The target is a type II toxin-antitoxin system VapC family toxin from Nguyenibacter vanlangensis.

Target sequence: MYFDSQALTALLSDEALARKLAPAIQADWKRMTTPLAVVETVLALGKPHEPGKTHAETQDAVASFLDAHDIELRDMPPGSKLVPLAGEAAGNIAAPDVVHCLNAACAAYYEMEMFRIDDALAALPGLPGLQSRDTTGDVDSEI

Starting minibinder sequence: DKKRREYYERLKELLKRLKKVIGGEVGDEIVRTYKRVFLQLFDEDNLVEMFLYSLEKKVEKMEKEAR

In silico complex, binder last:
Amino acid sequence: MYFDSQALTALLSDEALARKLAPAIQADWKRMTTPLAVVETVLALGKPHEPGKTHAETQDAVASFLDAHDIELRDMPPGSKLVPLAGEAAGNIAAPDVVHCLNAACAAYYEMEMFRIDDALAALPGLPGLQSRDTTGDVDSEI
Amino acid sequence: DKKRREYYERLKELLKRLKKVIGGEVGDEIVRTYKRVFLQLFDEDNLVEMFLYSLEKKVEKMEKEAR
Repeated sequence: MYFDSQALTALLSDEALARKLAPAIQADWKRMTTPLAVVETVLALGKPHEPGKTHAETQDAVASFLDAHDIELRDMPPGSKLVPLAGEAAGNIAAPDVVHCLNAACAAYYEMEMFRIDDALAALPGLPGLQSRDTTGDVDSEI
Repeated sequence: DKKRREYYERLKELLKRLKKVIGGEVGDEIVRTYKRVFLQLFDEDNLVEMFLYSLEKKVEKMEKEAR
């Protein structure tokens, strides 16, 4: 699984979400991110005027999160691979932004699937009232 | 060539602005990361333009939040 800045930002800003998704985060034994995703996360969460949430403290929080979940920090791909893969990602995304295209290119280069919060939530087993409301009786066949 | 040099000068200006908001070792590390990513992209004008635009918007937002 490849963790981009969107995933890291969500998981670091919401402890309850991170706890709920901890099994999904660790489901794949290969877990990675890149320096771009880390830096983007620090910029998204850092607050220059808020004690405990400065950019330096946020950087430490990101590093601790990667370590706690055994998420490997791998280098950016070489430009000869990154550029064509980013172009392919841009062709496959309805409203691409460059950072999303670069993250998708990193995931593709390392042959990783991207970790998506919404997909991980939808895949959680047995949560009451979560999946399609199949619980009002025994078995609900509309799903 | 000359276009590549202009892109790099634009990057340097944006990173100076970023460093004014985020000082210290964390600021230096962020600057190094963006420089490294830029170097991976520098042969493709469209990606470089999009990257610099995205960075500029982030820098503008951070400058507003720091005021």

All structures and binding outcomes here are computed predictions, not laboratory measurements.

The first candidate, T33L, brings no predicted gain or loss, and the starting design remains the parent. In the binder's second helix, leucine rests against target Pro35 and Val39 just as threonine does. The larger, more hydrophobic side chain finds no new partner, and binder Val37 loses contact with target Leu36 and Met76.

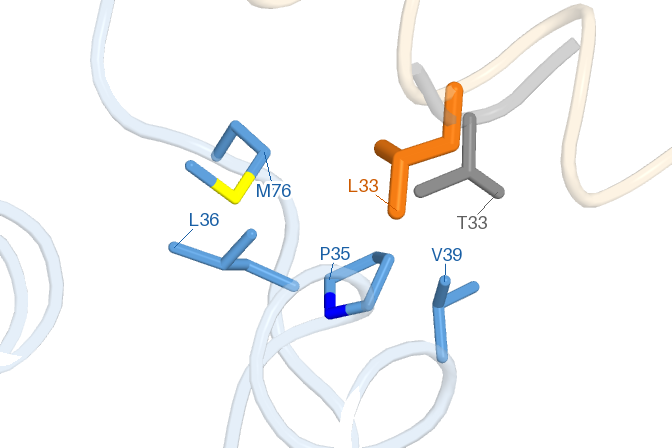
T33L near target Pro35, Leu36, Val39 and Met76, with the old side chain in gray, the new one in orange and target residues in blue. Dashes in these pictures mark polar contacts in a single prediction; the text follows the consensus of the predictions, so the two can differ.

I22L/R36Y/V37P seems, in the prediction, to hurt binding severely and is discarded. Binder Leu22, in a loop, adds target Leu43 to the existing contact with His55. In the second helix, however, Tyr36 trades arginine's salt bridge with target Asp75 for contact with Met76 and a hydrogen bond to the Pro77 backbone, while Pro37 gives up valine's hold on target Leu36 and Met76. Both the lost charge pair and a proline within a helix are plausible causes.

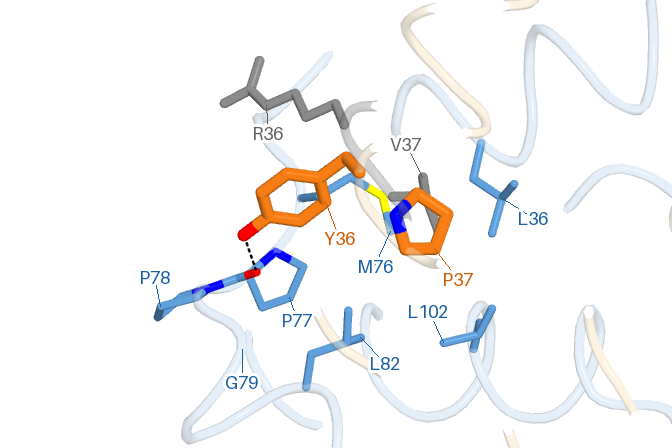
R36Y and V37P beside target Leu36, Met76, Pro77 and Leu102.

All told, M50L is predicted to bind about as well as the parent and is not adopted. Methionine and leucine both lie against target Val98 from the binder's third helix, so this contact appears to accept either hydrophobic shape.

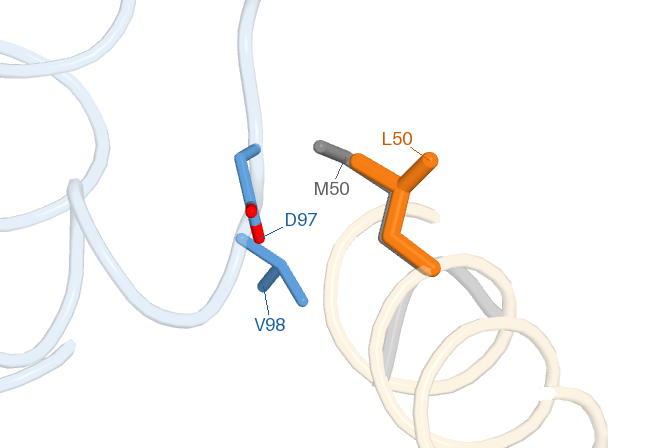
M50L beside target Asp97 and Val98.

Computationally, I22A/S54Y/M62F compares unfavorably with the parent, which stays in place. Binder Ser54, in the third helix, only grazes target Val98 and Val99, whereas tyrosine presses against both and hydrogen-bonds to target Glu40. Binder Ala22 still meets target His55 and Phe62 still meets target Leu43, although binder Lys58 lies less closely against Glu40. These mostly preserved or added contacts do not explain the decline.

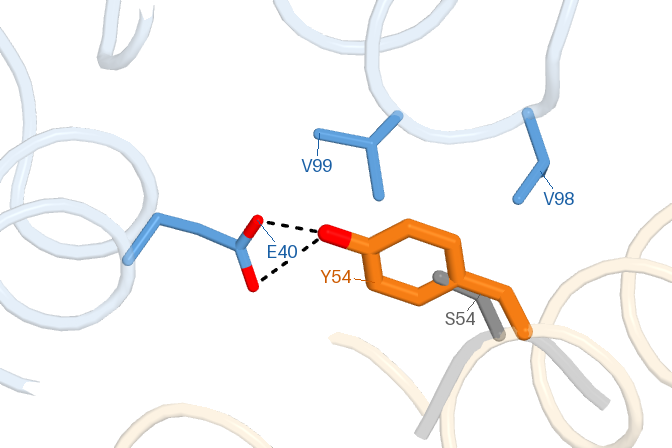
S54Y with target Glu40, Val98 and Val99.

S54H is predicted to bind better and becomes the parent. Histidine spans the gap left by serine, contacting target Val98 and Val99 and forming a hydrogen bond with target Glu40. Binder Lys58 shifts its nonpolar contact from Glu40 to target Leu43. A ring with polar nitrogens probably suits this spot, where hydrophobic surface adjoins a carboxylate. Tyrosine makes similar contacts, but its accompanying changes prevent a direct comparison.

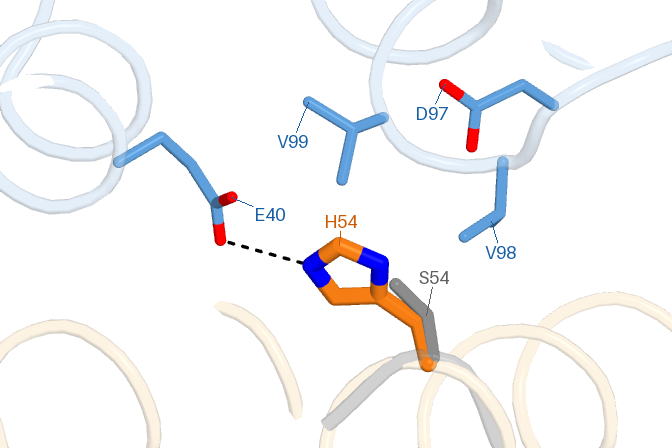
S54H with target Glu40, Asp97, Val98 and Val99.

E44R/L47V/H54Y appears to weaken modelled binding and is set aside. Binder Arg44, in the loop before the third helix, keeps glutamate's contact with target Val83, and Tyr54 keeps histidine's links to target Glu40, Val98 and Val99. The clearest loss is at binder position 47, where the shorter valine leaves target Ala86 and scarcely reaches Val83. That may account for the result, though a cost from either other change cannot be excluded.

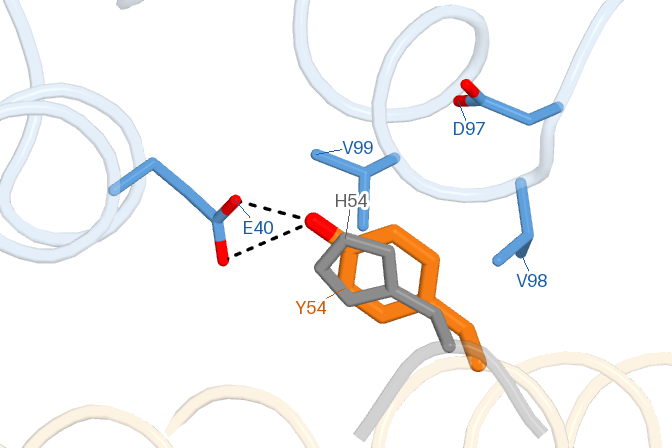
H54Y with target Glu40, Asp97, Val98 and Val99.

Overall, F51Q is expected to bind far more weakly and is rejected. In the parent, Phe51 of the third helix only brushes target Val98 and Leu102, and glutamine actually sits closer to Val98, so the contacts do not explain so large a drop. The phenyl ring may support the binder's own fold or shield hydrophobic surface in a way that an amide cannot.

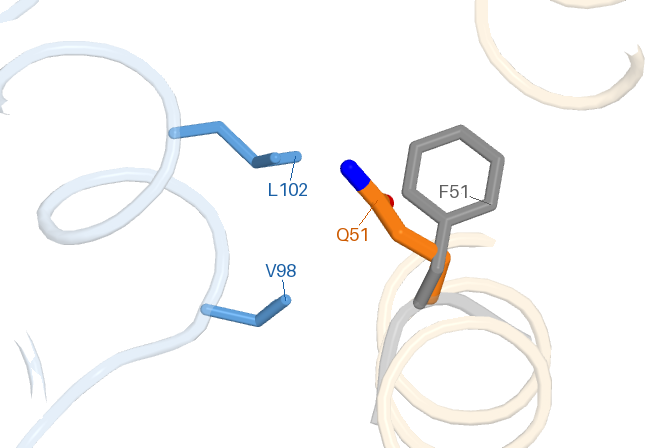
F51Q beside target Val98 and Leu102.

The candidate carrying V26M/A66F/R67D falls below the parent in predicted binding and is not retained. Met26, in the second helix, keeps valine's contacts with target His55, Ala56 and Gln59 and adds Val42. At the binder's C-terminus, Phe66 loses the backbone hydrogen bond to target His49, and Asp67 lacks even arginine's faint contact there. A loosened terminus could be responsible, but so could the extra bulk at position 26.

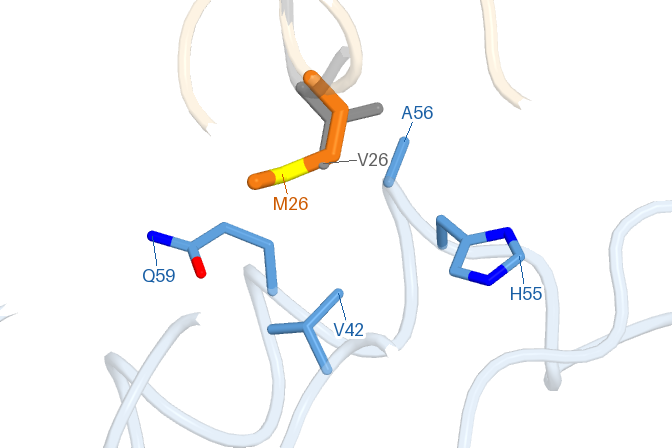
V26M among target Val42, His55, Ala56 and Gln59.

Y34P is dropped, with much weaker predicted binding. Binder Tyr34 lies across target Val39 and Leu43 and hydrogen-bonds to Glu40; proline retains only a glancing contact with Val39. Binder Ile30, Val37 and Leu47 also lose contacts, with target Val39, Leu36 and Ala86 respectively. Because proline lacks the backbone NH that a helix needs, the damage probably combines a missing anchor with distortion of the second helix.

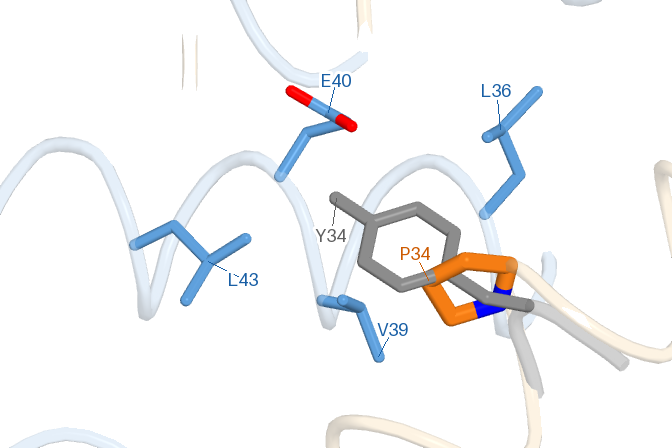
Y34P with target Leu36, Val39, Glu40 and Leu43.

V26Y seems to impair binding in the prediction, and the parent is unchanged. Tyrosine reaches target Val42 and keeps Gln59, but abandons His55 and Ala56. New contacts from binder Ile22 to target Leu43 and from binder Met62 to target His55 do not compensate. Together with the methionine candidate, this suggests that compact valine fits the site better than a longer side chain.

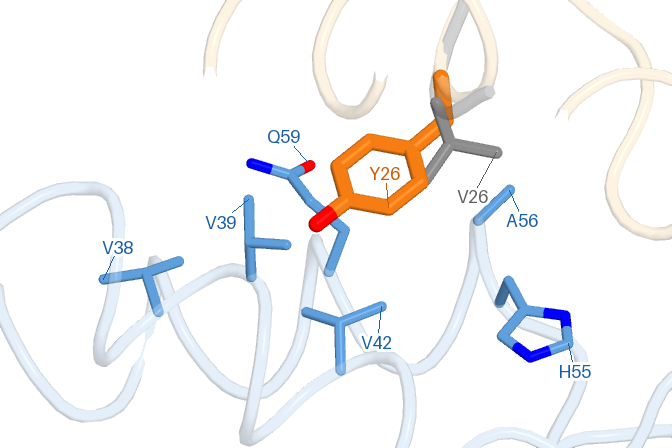
V26Y near target Val42, His55, Ala56 and Gln59.

Taken together, the changes in L41F/M50F/A66P lower predicted binding and are not carried forward. Binder Leu41, in the second helix, touches both target Leu82 and Leu102, whereas phenylalanine touches only Leu102. Binder Phe50 still meets target Val98, and Pro66 preserves the backbone hydrogen bond to target His49. The Leu82 contact is the only evident loss, although strain from the rings or the proline is also possible.

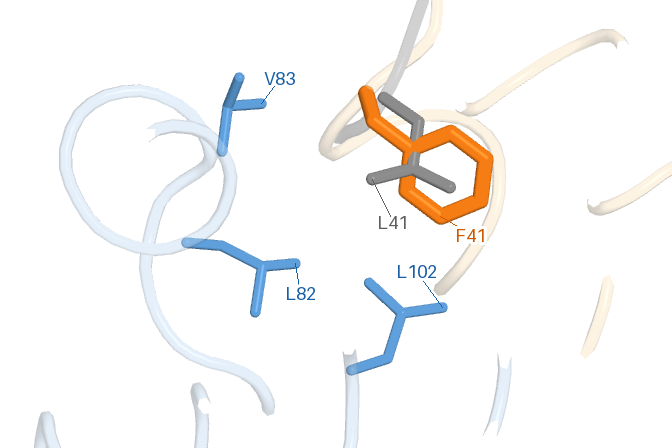
L41F beside target Leu82, Val83 and Leu102.

Computationally, Y34L/M50D/A66R binds less well than the parent and is discarded. Binder Leu34 holds target Val39 but loses Leu43 and the hydrogen bond to Glu40. Binder Asp50 places a charge against hydrophobic target Val98, while Arg66 keeps the backbone bond to target His49 and leans against that residue. Binder Leu47 and Lys58 also slip from target Ala86 and Leu43. The changes at 34 and 50 both look chemically unfavorable, and their effects cannot be separated.

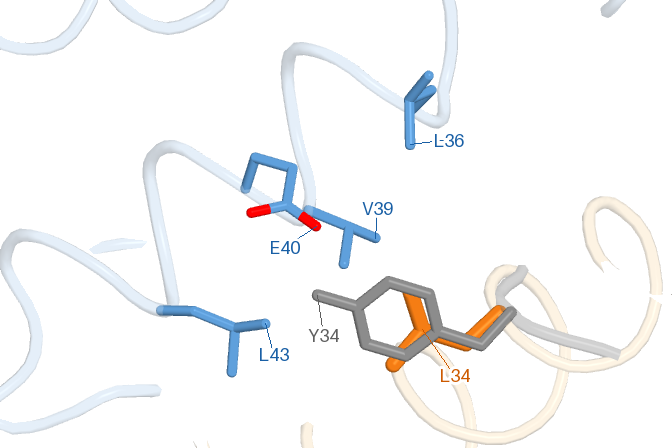
Y34L with target Leu36, Val39, Glu40 and Leu43.

E9R/E29Y/E49Q improves predicted binding and is kept as the new parent, with His54 still in place. In the second helix, Glu29 only skims target Gln59, whereas Tyr29 settles against hydrophobic target Val39. Binder positions 9 and 49 make no steady target contact before or after. The C-terminus also engages further: binder Glu65 meets target Pro48, and both Glu65 and Arg67 gain backbone hydrogen bonds with target His49. Tyr29 is the most direct explanation, but removing three negative charges may matter too, and no change is isolated.

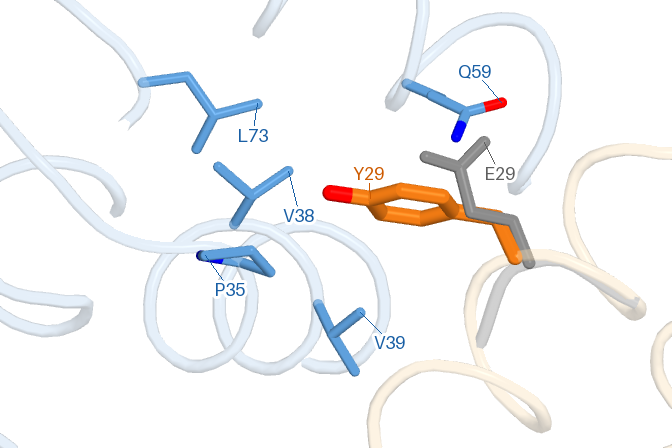
E29Y near target Pro35, Val38, Val39 and Gln59.

L41F/F51T/A66G appears to reduce computed binding and is rejected. Binder Phe41 adds target Val83 to its Leu102 contact, but Thr51 keeps only a light touch on target Val98, and Gly66 loses the backbone bond to target His49. The second helix seems to shift, as binder Val37 moves from target Leu36 to Leu102 and binder Gln40 loses contact with target Pro78 and Gly79. That shift, the missing ring at 51 and a helix-weakening glycine could each contribute.

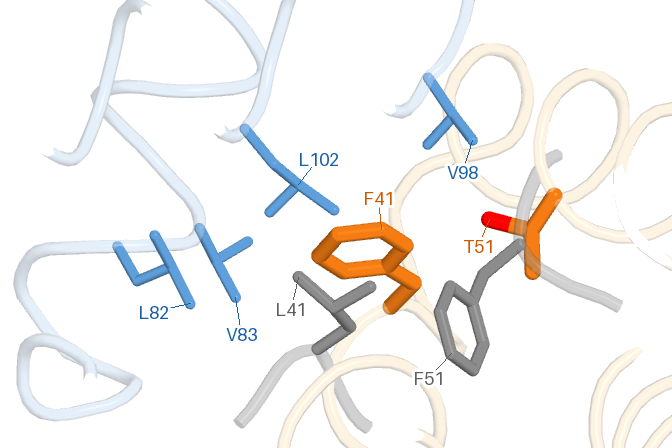
L41F and F51T with target Leu82, Val83, Val98 and Leu102.

All told, Y29W/L41M/K58Y is predicted to bind far more weakly and is dropped. Binder Trp29 spreads from target Val39 onto Val38, Val42 and Gln59, and Met41 keeps target Leu102. In the third helix, Tyr58 replaces lysine's salt bridge to target Glu40 with a neutral hydrogen bond. Binder Gln40, Met62 and Glu65 lose contacts with target Gly79, Leu43 and Pro48 respectively. The missing charge pair, or displacement by the bulky rings, may outweigh tryptophan's wider reach.

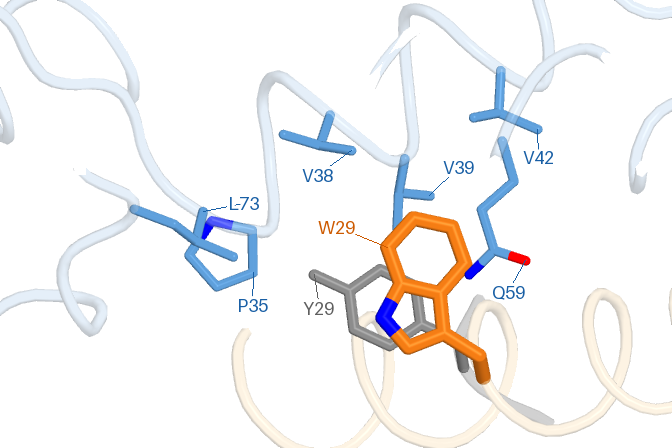
Y29W among target Val38, Val39, Val42 and Gln59.

In the modelled complex, V26Q/F51W/E65H binds much less favorably than the parent, which is retained. Binder Gln26 loses target His55, and His65 gives up target Pro48 and the backbone bond to His49. Binder Trp51 engages target Leu36 and Leu102, but binder Val37 loses Leu36 and Met76, as though crowded out by the indole. The result fits a preference for valine at 26 and phenylalanine at 51 without isolating either.

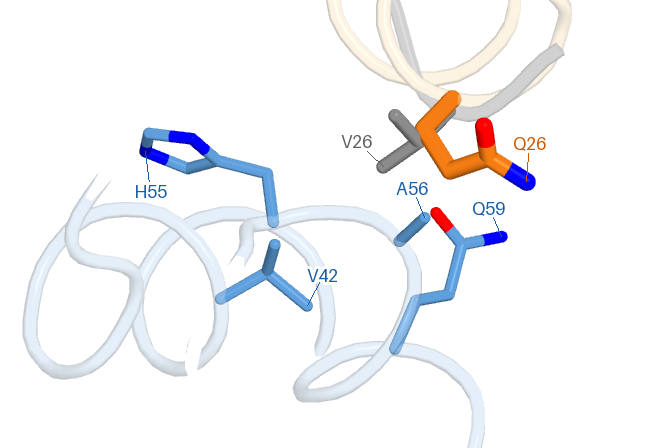
V26Q with target Val42, His55, Ala56 and Gln59.

M62I yields no predicted gain or loss and is not taken forward. Late in the third helix, the shorter isoleucine only grazes target Leu43, which methionine contacts fully, and binder Glu65 loses its backbone bond to target His49. Neither interaction appears essential.

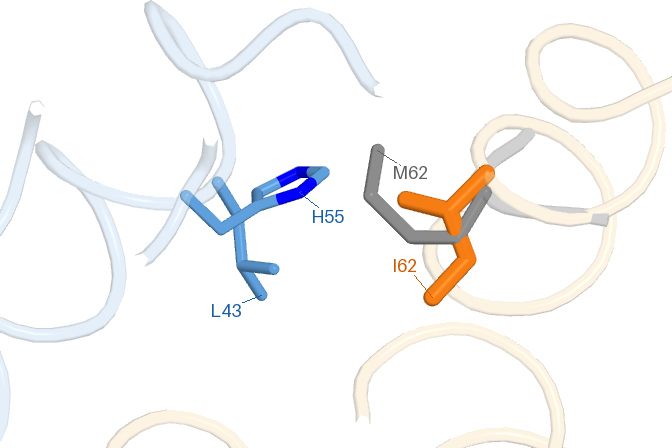
M62I beside target Leu43 and His55.

I30V/E65A/A66V seems to harm predicted binding and is set aside. Binder Val30, in the second helix, keeps isoleucine's contacts with target Val39 and Leu43 despite being a carbon smaller. Binder Val66 picks up target Pro48 as Ala65 releases it, but positions 65 and 67 both lose their backbone bonds to target His49. Since M62I sheds the bond at 65 without penalty, the further terminal loss or thinner hydrophobic coverage at 30 is a likelier cause.

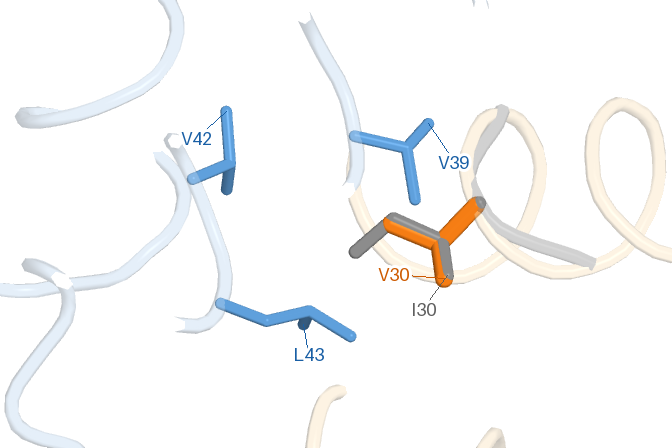
I30V with target Val39, Val42 and Leu43.

On balance, Y34F/E44R/L47F is expected to bind more weakly and is rejected. Binder Phe34 preserves tyrosine's ring contacts but has no hydroxyl for target Glu40. Binder Arg44 still meets target Val83, and Phe47 adds target Gly87 to Val83 and Ala86. Binder Gln40 leaves target Pro78 and moves its hydrogen bond from the Gly79 backbone to that of Pro77, while binder Arg67 loses its bond to target His49. The missing hydroxyl is a plausible cause, since every replacement of Tyr34 forfeits the Glu40 bond, though the other changes may share responsibility.

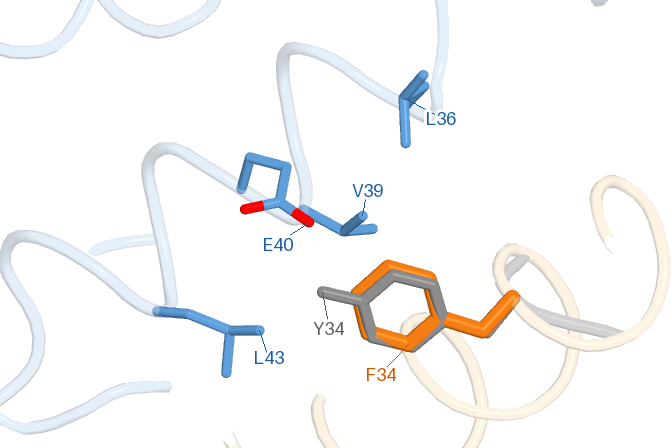
Y34F with target Leu36, Val39, Glu40 and Leu43.

The best design overall carries E9R/E29Y/E49Q/S54H. Its interface is confidently modelled, and it is predicted to bind far better than the starting design.

Final sequence: DKKRREYYRRLKELLKRLKKVIGGEVGDYIVRTYKRVFLQLFDEDNLVQMFLYHLEKKVEKMEKEAR

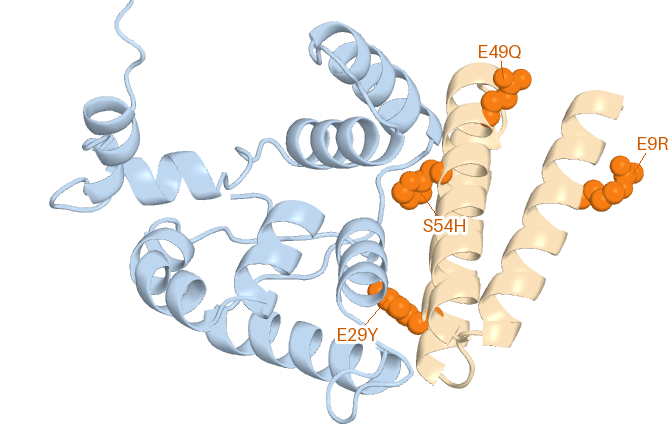
The final complex, with the target in pale blue, the binder in pale orange and the side chains that differ from the start as orange spheres.

The predictions favor a binder that surrounds target Glu40 with polar partners while covering the hydrophobic surface on either side. Binder Tyr34 and His54 each combine a hydrogen bond to this carboxylate with ring contacts, to target Val39 and Leu43 for the tyrosine and Val98 and Val99 for the histidine. Binder Lys58 supplies the complementary charge. Histidine at 54 is the only single change shown to improve the prediction.

Around this center, the favored side chains are largely hydrophobic and closely fitted: compact valine at binder position 26 against target His55, Ala56 and Gln59, tyrosine at 29 and isoleucine at 30 over target Val39, valine at 37 against target Leu36 and Met76, and leucines at 41 and 47 against target Leu102, Val83 and Ala86. Phenylalanine is preferred at 51 despite its light contacts. At the edges, binder Gln40 and the C-terminus hydrogen-bond with target Gly79 and His49, and binder positions 33, 50 and 62 tolerate modest aliphatic replacements.

The predictions argue most clearly against proline in the second helix, a bulky ring at 26 and glutamine at 51. Less directly, because the evidence comes from combined changes, they discourage removing the Tyr34 hydroxyl or the Lys58 charge. Larger side chains often add contacts without improving predicted binding, so the favored design matches the size and polarity of each site while preserving the contacts around it.